# Designing a minibinder for an Activator of Hsp90 ATPase homologue domain

The target is the Activator of Hsp90 ATPase homologue 1/2-like C-terminal domain-containing protein from the Terrabacteria group.

Target sequence: MNDNDFTVTITVDKTPAEVFAAVNDVRAWWSETMQGSTGTVGDSYLFEVPGIHRCTMTTTESVPGRRLVWHVTDSWLGFIADTAEWEDTDIVFDITETRDGTELRFTHVGLRPAGECYEVCSNAWGAYITTSLRGLLTTGEGDPFRRTGTAESELRKHGNADLVDLDAIG

Starting binder: GKEEKVEEAIEEFKKDLKKSKNPEEVKKIIKKFIKKILKIKGPSSIFEALEIIHNILKKFPGIKISKKEIAKLILEAKKEV

Predicted complex (target, then binder):
Amino acid sequence: MNDNDFTVTITVDKTPAEVFAAVNDVRAWWSETMQGSTGTVGDSYLFEVPGIHRCTMTTTESVPGRRLVWHVTDSWLGFIADTAEWEDTDIVFDITETRDGTELRFTHVGLRPAGECYEVCSNAWGAYITTSLRGLLTTGEGDPFRRTGTAESELRKHGNADLVDLDAIG
Amino acid sequence: GKEEKVEEAIEEFKKDLKKSKNPEEVKKIIKKFIKKILKIKGPSSIFEALEIIHNILKKFPGIKISKKEIAKLILEAKKEV
């Protein structure tokens, strides 16, 4: 872990086991479109915003109620020049029981201010952790990325006209 | 609901783009749309806004703006909401 790596911390009135389970419920707080699972070492999964951002990850550490590490094995960030900038970075969740509740510390090891993605990616992570995941843990409702009806709605309006990015990202 | 408000924002966005005459107007129109999406769907909607804008702009081939430029507009819009 580097002092410049993006990090954000939340504390919630939930058990470490409940926080760990919520983190692994990635479709409820990060993206409805995620394929695969995250809870077991060796699990492989895909996050995708078509035309914008795609990454493949594998779980390299999973200690129930305490720690989860996702290693980014492939990335394409279509809004920066170095599209592979996330490759070989680690997404880290550290869970600690405290007197004020359960603390979740999110760290993206390798996401640093000098990187092209930092401003966009840190803002997105900030929102996903402090609003979406916290909301899931506190109210039962997260706010993950959802495939917009725009591509599907525009397809229905125009028949089988081009669905954006169905075949373009590869 | 939120879906209806997003659709209304999209229709206004398309209408504004049709009337646009220069790149600076396009940037203002995009930022205005982003602010509406962030207000409707919240701070986690950055990538949803990007996907919507990307898809819509494909229908306006005369408008030239990169995903990188749009991402900068999103950051600006977020600071303003």

All structures and binding effects here come from computation, not from measurement.

## Helices 2, 3 and 4

Q: Binder F47, in helix 3, sits among target V49, I52, H53, F79, V120, A124, Y128 and F145. What does F47→D do?

A: Predicted binding is much weaker, and the starting design stays. The variant has no reliable placement on the target. This largely nonpolar pocket probably needs the bulk of the ring and makes a poor home for a charge.

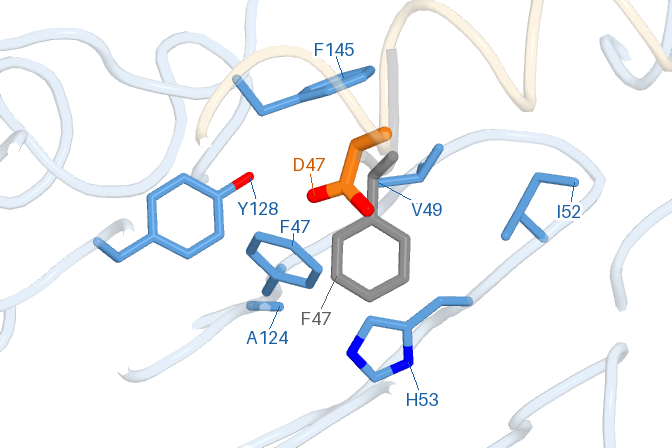
Binder F47→D on the earlier pose, with the old side chain gray, the new one orange and target residues, including I52, H53, Y128 and F145, blue. Only one of the repeated predictions is pictured each time, with dashes for its possible hydrogen bonds; the discussion ignores those that don't recur across predictions.

Q: In helix 4, binder K67 hydrogen-bonds to the backbone of target G51 and lies against I52, G78 and F79. How does K67→D fare?

A: The calculation strongly disfavors it, so K67 remains. No dependable complex emerges. Aspartate is likely too short and polar to cover the surface that lysine's carbon chain reaches.

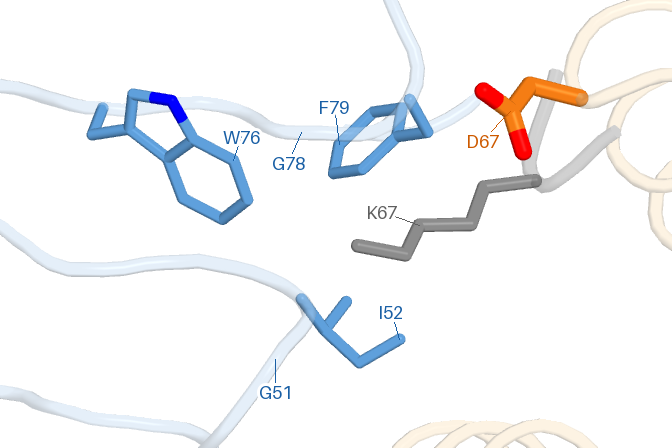
Binder K67→D on the earlier pose, beside target G51, I52, G78 and F79.

Q: Binder K41, in helix 2, only grazes target D143. Does K41→G matter?

A: This design is predicted to bind far more weakly and is dropped. Its position is uncertain, and so faint a contact does not explain the loss. Glycine may loosen the end of the helix.

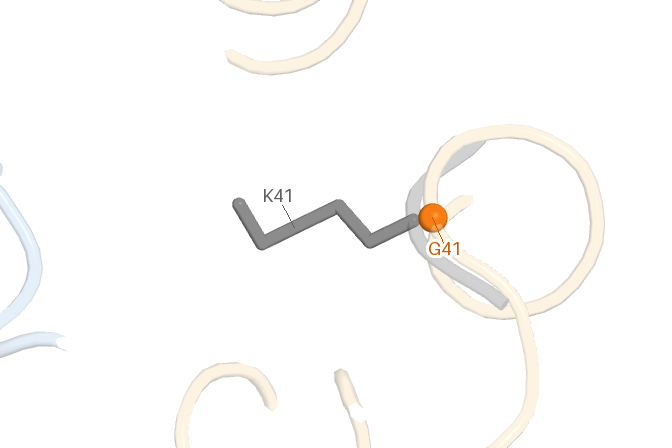
Binder K41→G on the earlier pose, with no target residue near enough to show.

Q: Binder L50, in helix 3, rests on target I52. What about L50→I?

A: Predicted binding falls steeply, with no clear docking arrangement, and leucine is kept. Isoleucine is the same size but branches nearer the backbone, which may spoil the fit.

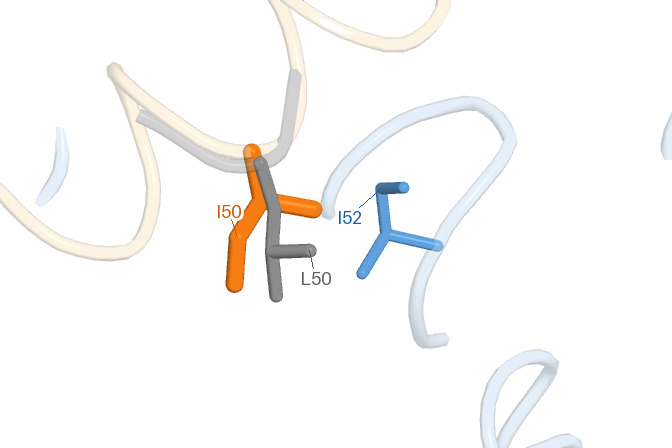
Binder L50→I on the earlier pose, next to target I52.

Q: Binder L75, in helix 4, meets target E119, V120 and N123. What follows from L75→Y?

A: It is heavily disfavored by the calculation and set aside. The new contacts are uncertain, but a rigid ring may be too bulky against this target helix.

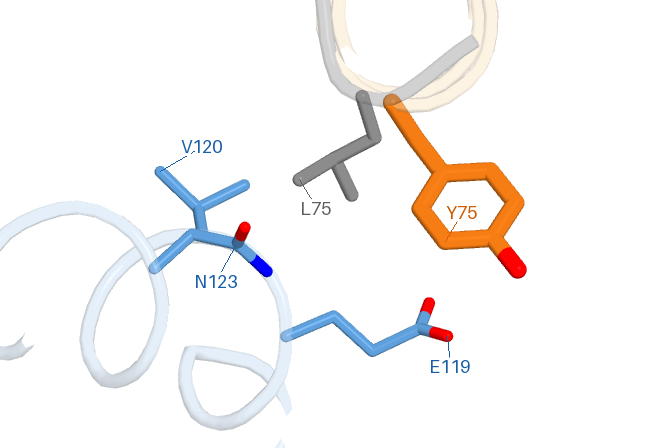
Binder L75→Y on the earlier pose, with target E119, V120 and N123.

## The edge of the interface

Q: Binder K58, in helix 3, has no consistent target partner. What happens with K58→F?

A: Predicted binding is weaker, and lysine stays. The variant cannot be placed reliably, and the contacts offer no explanation.

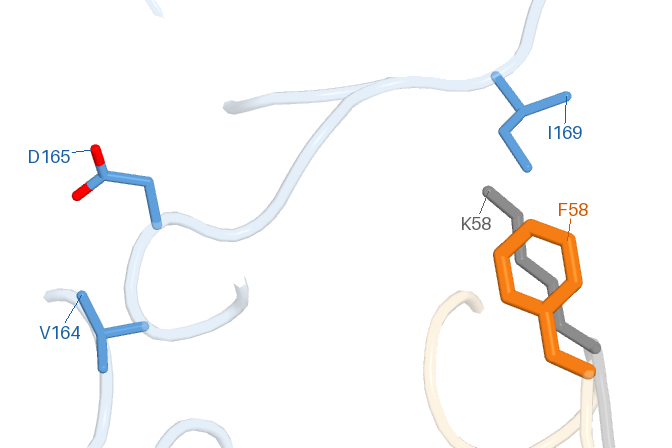
Binder K58→F near target V164, D165 and I169.

Q: Binder I10, in helix 1, just brushes target T150. How does I10→Q compare?

A: It is predicted to bind more weakly than the start and is discarded. With no settled complex to inspect, one guess is that glutamine disturbs the binder's own nonpolar packing.

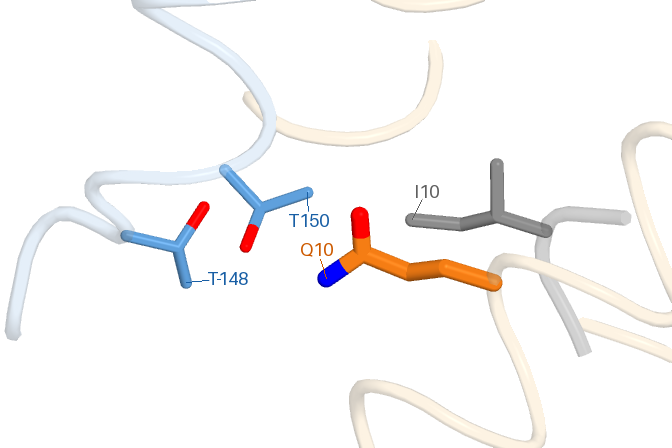
Binder I10→Q near target T148 and T150.

Q: Binder I56, in helix 3, makes no lasting contact with the target. What does I56→V change?

A: The calculation disfavors it, so isoleucine remains. The bound arrangement is unclear, though removing a carbon could leave a gap within the binder.

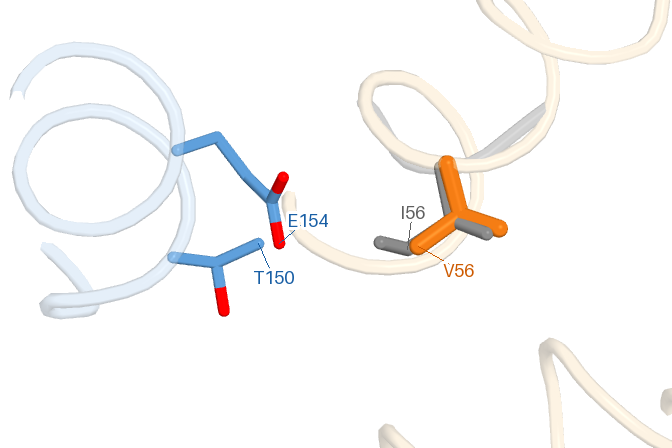
Binder I56→V on the earlier pose, near target T150 and E154.

## The target-facing sides of helices 3 and 4

Q: Binder E48, in helix 3, lies against target F145 and hydrogen-bonds to the backbone of R146. What is the effect of E48→M?

A: Much weaker predicted binding leaves the starting design in place. The variant finds no well-defined position, perhaps because methionine cannot replace the carboxylate's hydrogen bond.

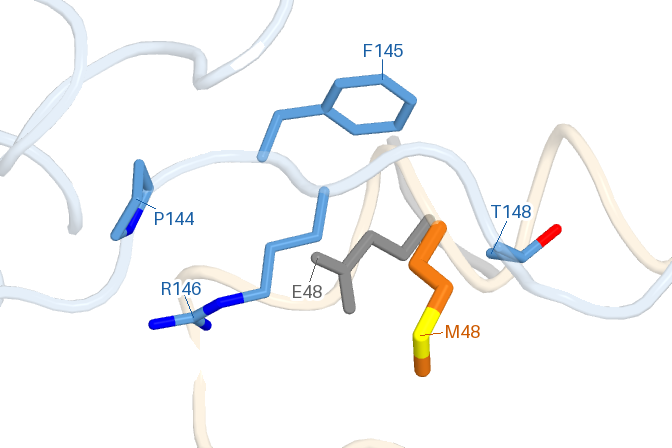
Binder E48→M on the earlier pose, with target P144, F145, R146 and T148.

Q: Binder H54, in helix 3, leans on target I52. How does H54→N do?

A: It is strongly disfavored by the calculation and is not kept. Its placement is unreliable, and the smaller amide probably covers target I52 less well than the ring does.

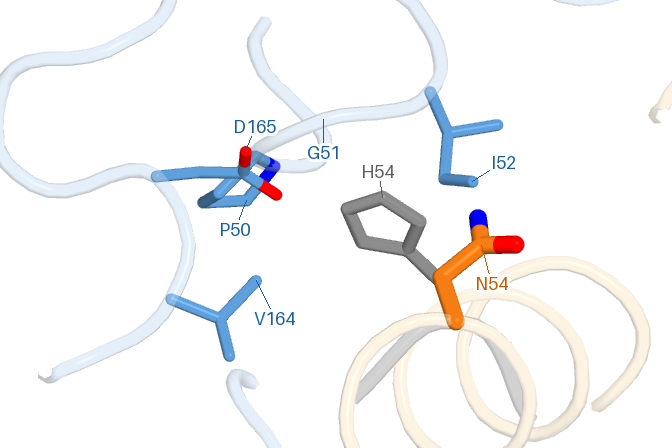
Binder H54→N on the earlier pose, beside target P50, G51 and I52.

Q: Binder A71, in helix 4, touches target F79. What comes of A71→K?

A: This design is predicted to bind much more weakly, so alanine stays. No convincing complex forms in the prediction. A long, charged side chain likely crowds the target's aromatic ring.

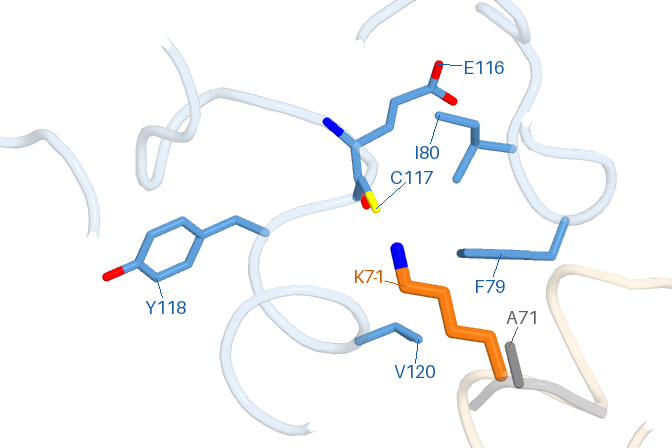
Binder A71→K on the earlier pose, near target F79, E116 and V120.

Q: Binder K67 still contacts target I52, G78 and F79 and bonds to the G51 backbone. What does K67→L do?

A: Predicted binding is much stronger, making this the best design so far. Leucine gives up the hydrogen bond but keeps the packing against target I52, G78 and F79. Together with the aspartate result, this suggests that the patch rewards nonpolar contact without a charge. Elsewhere, binder E7 reaches target T150, while binder S44 loses its bond to the backbone of target A127.

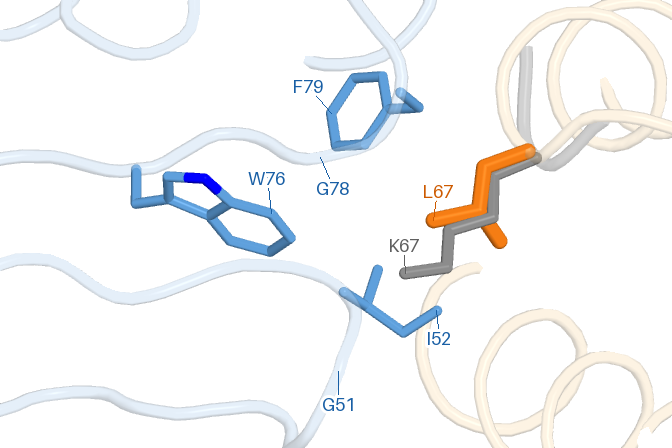
Binder K67→L among target G51, I52, W76, G78 and F79.

Q: Binder N55, in helix 3, touches target L155. With binder L67 in place, how does N55→L fare?

A: The calculation strongly favors it, and the best design so far now carries both leucines. Binder L55 spans target A151, E154 and L155, probably burying more nonpolar surface on that helix. Binder E7 and S44 gain hydrogen bonds to target T150 and Y128, respectively, although the salt bridge from binder K14 to target E154 disappears.

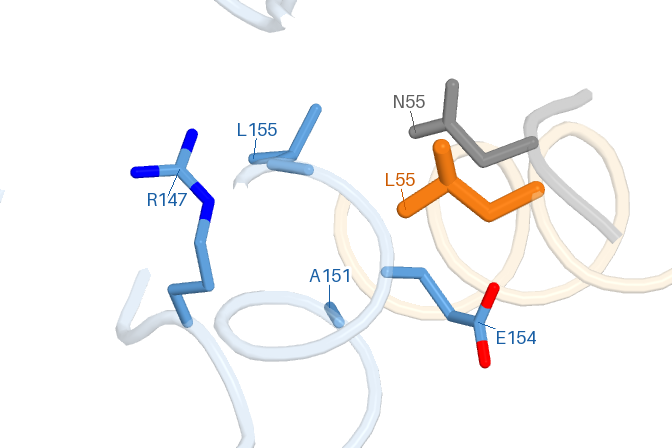
Binder N55→L with target R147, A151, E154 and L155.

## Helices 1 and 2 and the following loop

Q: Binder E3, in helix 1, has no regular contact with the target. What about E3→W?

A: Predicted binding is about the same as for the best design so far, and the substitution is not adopted. Tryptophan lies along target R146, R147 and T148, and binder E51 gains contact with target F145. Extra contact with this polar loop apparently adds little.

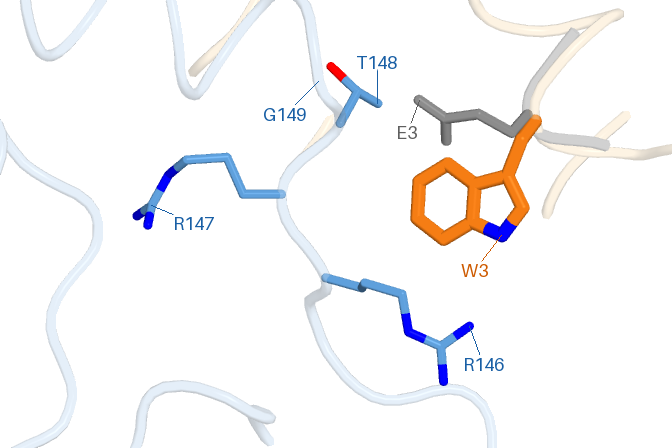
Binder E3→W beside target R146, R147, T148 and G149.

Q: Binder K39, in helix 2, also lacks a steady target partner. What does K39→L bring?

A: The calculation shows no real preference, so lysine remains. Leucine does not engage the target either, which likely explains the result.

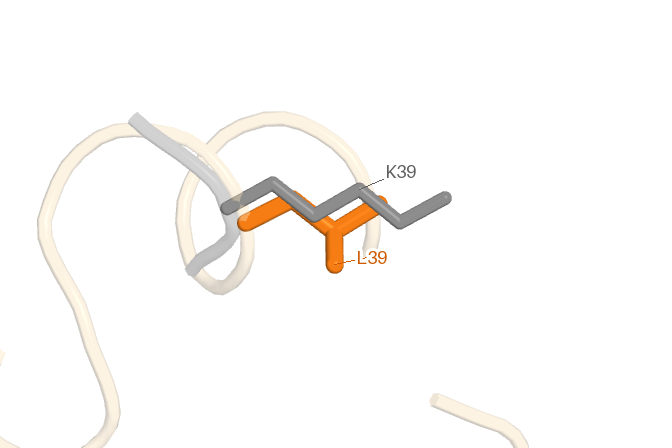
Binder K39→L, with no target residue close enough to draw.

Q: Binder S44, in the loop, nestles against target A127 and Y128. Its backbone hydrogen-bonds to Y128, and it also bonds to target D143. What happens with S44→W?

A: This design is predicted to bind far more weakly, and serine is retained. The binder shifts, W44 has no stable target contact, and binder E7 loses its bonds to target T150. Binder F47 also parts from target F145. Tryptophan probably cannot fit into serine's snug site.

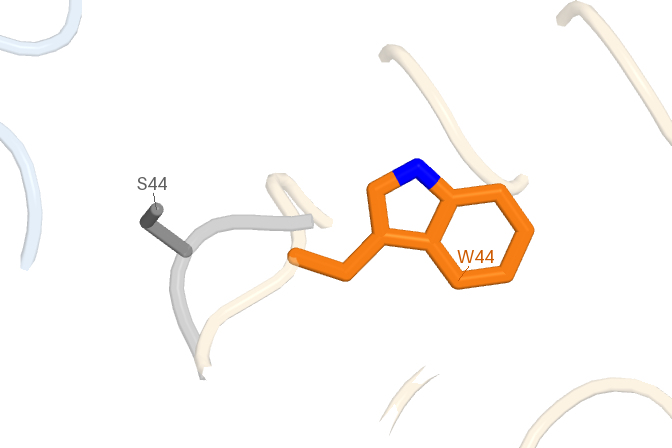
Binder S44→W, with the old binder overlaid on the new pose and no target residue near enough to show.

## Helix 3 opposite target L155

Q: Binder L55 covers target A151, E154 and L155. How does L55→M compare?

A: Predicted binding is weaker, so leucine stays. Methionine touches only target L155, and binder E7 loses its bond to the backbone of target T150. Nonpolar character alone seems insufficient, and leucine's branched shape may fit better.

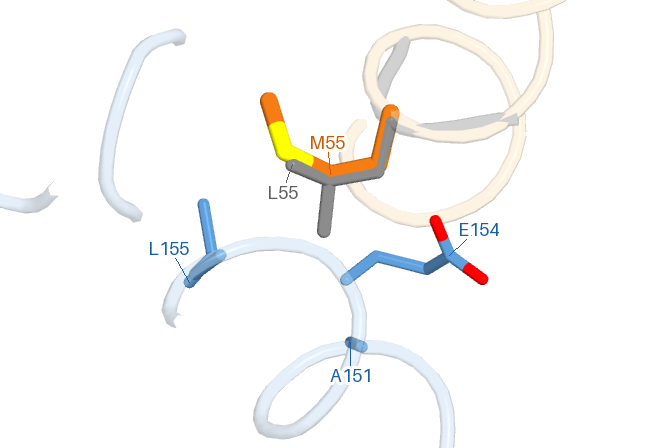
Binder L55→M facing target A151, E154 and L155.

Q: Starting again from binder L55 against target A151, E154 and L155, what does L55→Q do?

A: It is strongly disfavored by the calculation and is dropped. Glutamine also reaches only target L155, while binder E11 comes near the like-charged target E154. The results for asparagine, methionine and glutamine together suggest that both shape and nonpolar character count here.

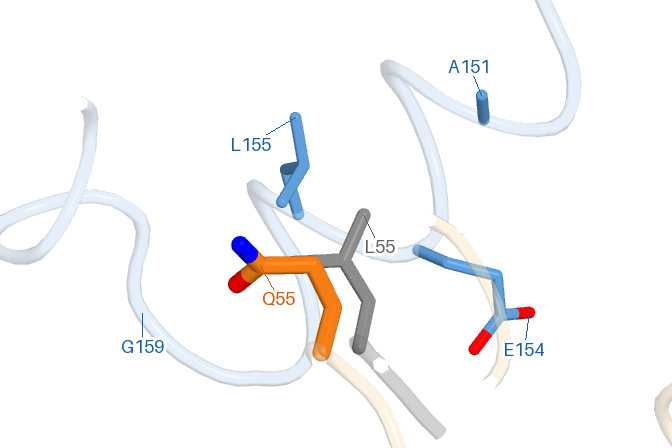
Binder L55→Q with target A151, E154, L155 and G159.

## The whole interface

The best design overall carries N55→L/K67→L. It is predicted to bind much more tightly than the start, with a confidently modelled interface.

Final binder: GKEEKVEEAIEEFKKDLKKSKNPEEVKKIIKKFIKKILKIKGPSSIFEALEIIHLILKKFPGIKISLKEIAKLILEAKKEV

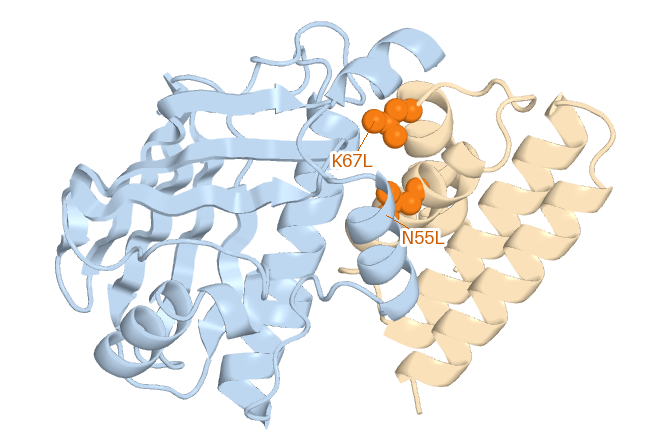
The final complex, with the target pale blue, the binder pale orange and the side chains of N55→L/K67→L as orange spheres.

The predictions favor a binder whose helices 3 and 4 present a closely fitted, mostly nonpolar face. Binder F47 supplies an aromatic ring among target H53, F79, A124 and F145. Leucine suits binder position 67, against target I52, G78 and F79, and position 55, against target A151, E154 and L155. Binder L50 and H54 cover target I52, small A71 fits beside target F79, and L75 meets the target helix around V120.

Around that face, the predictions favor a small hydrogen-bonding serine at binder position 44 and glutamate at 48. Binder E51 and K59 form modelled salt bridges with target R147 and E154, though no substitution tests them.

The calculation disfavors aspartate at binder positions 47 and 67, polar amides at 55, and the larger side chains tried at 44, 71 and 75. Even L50→I and H54→N carry large predicted costs. Positions with little target contact also call for care: the substitutions at 10, 41, 56 and 58 weaken predicted binding, and the nonpolar ones at 3 and 39 bring no gain.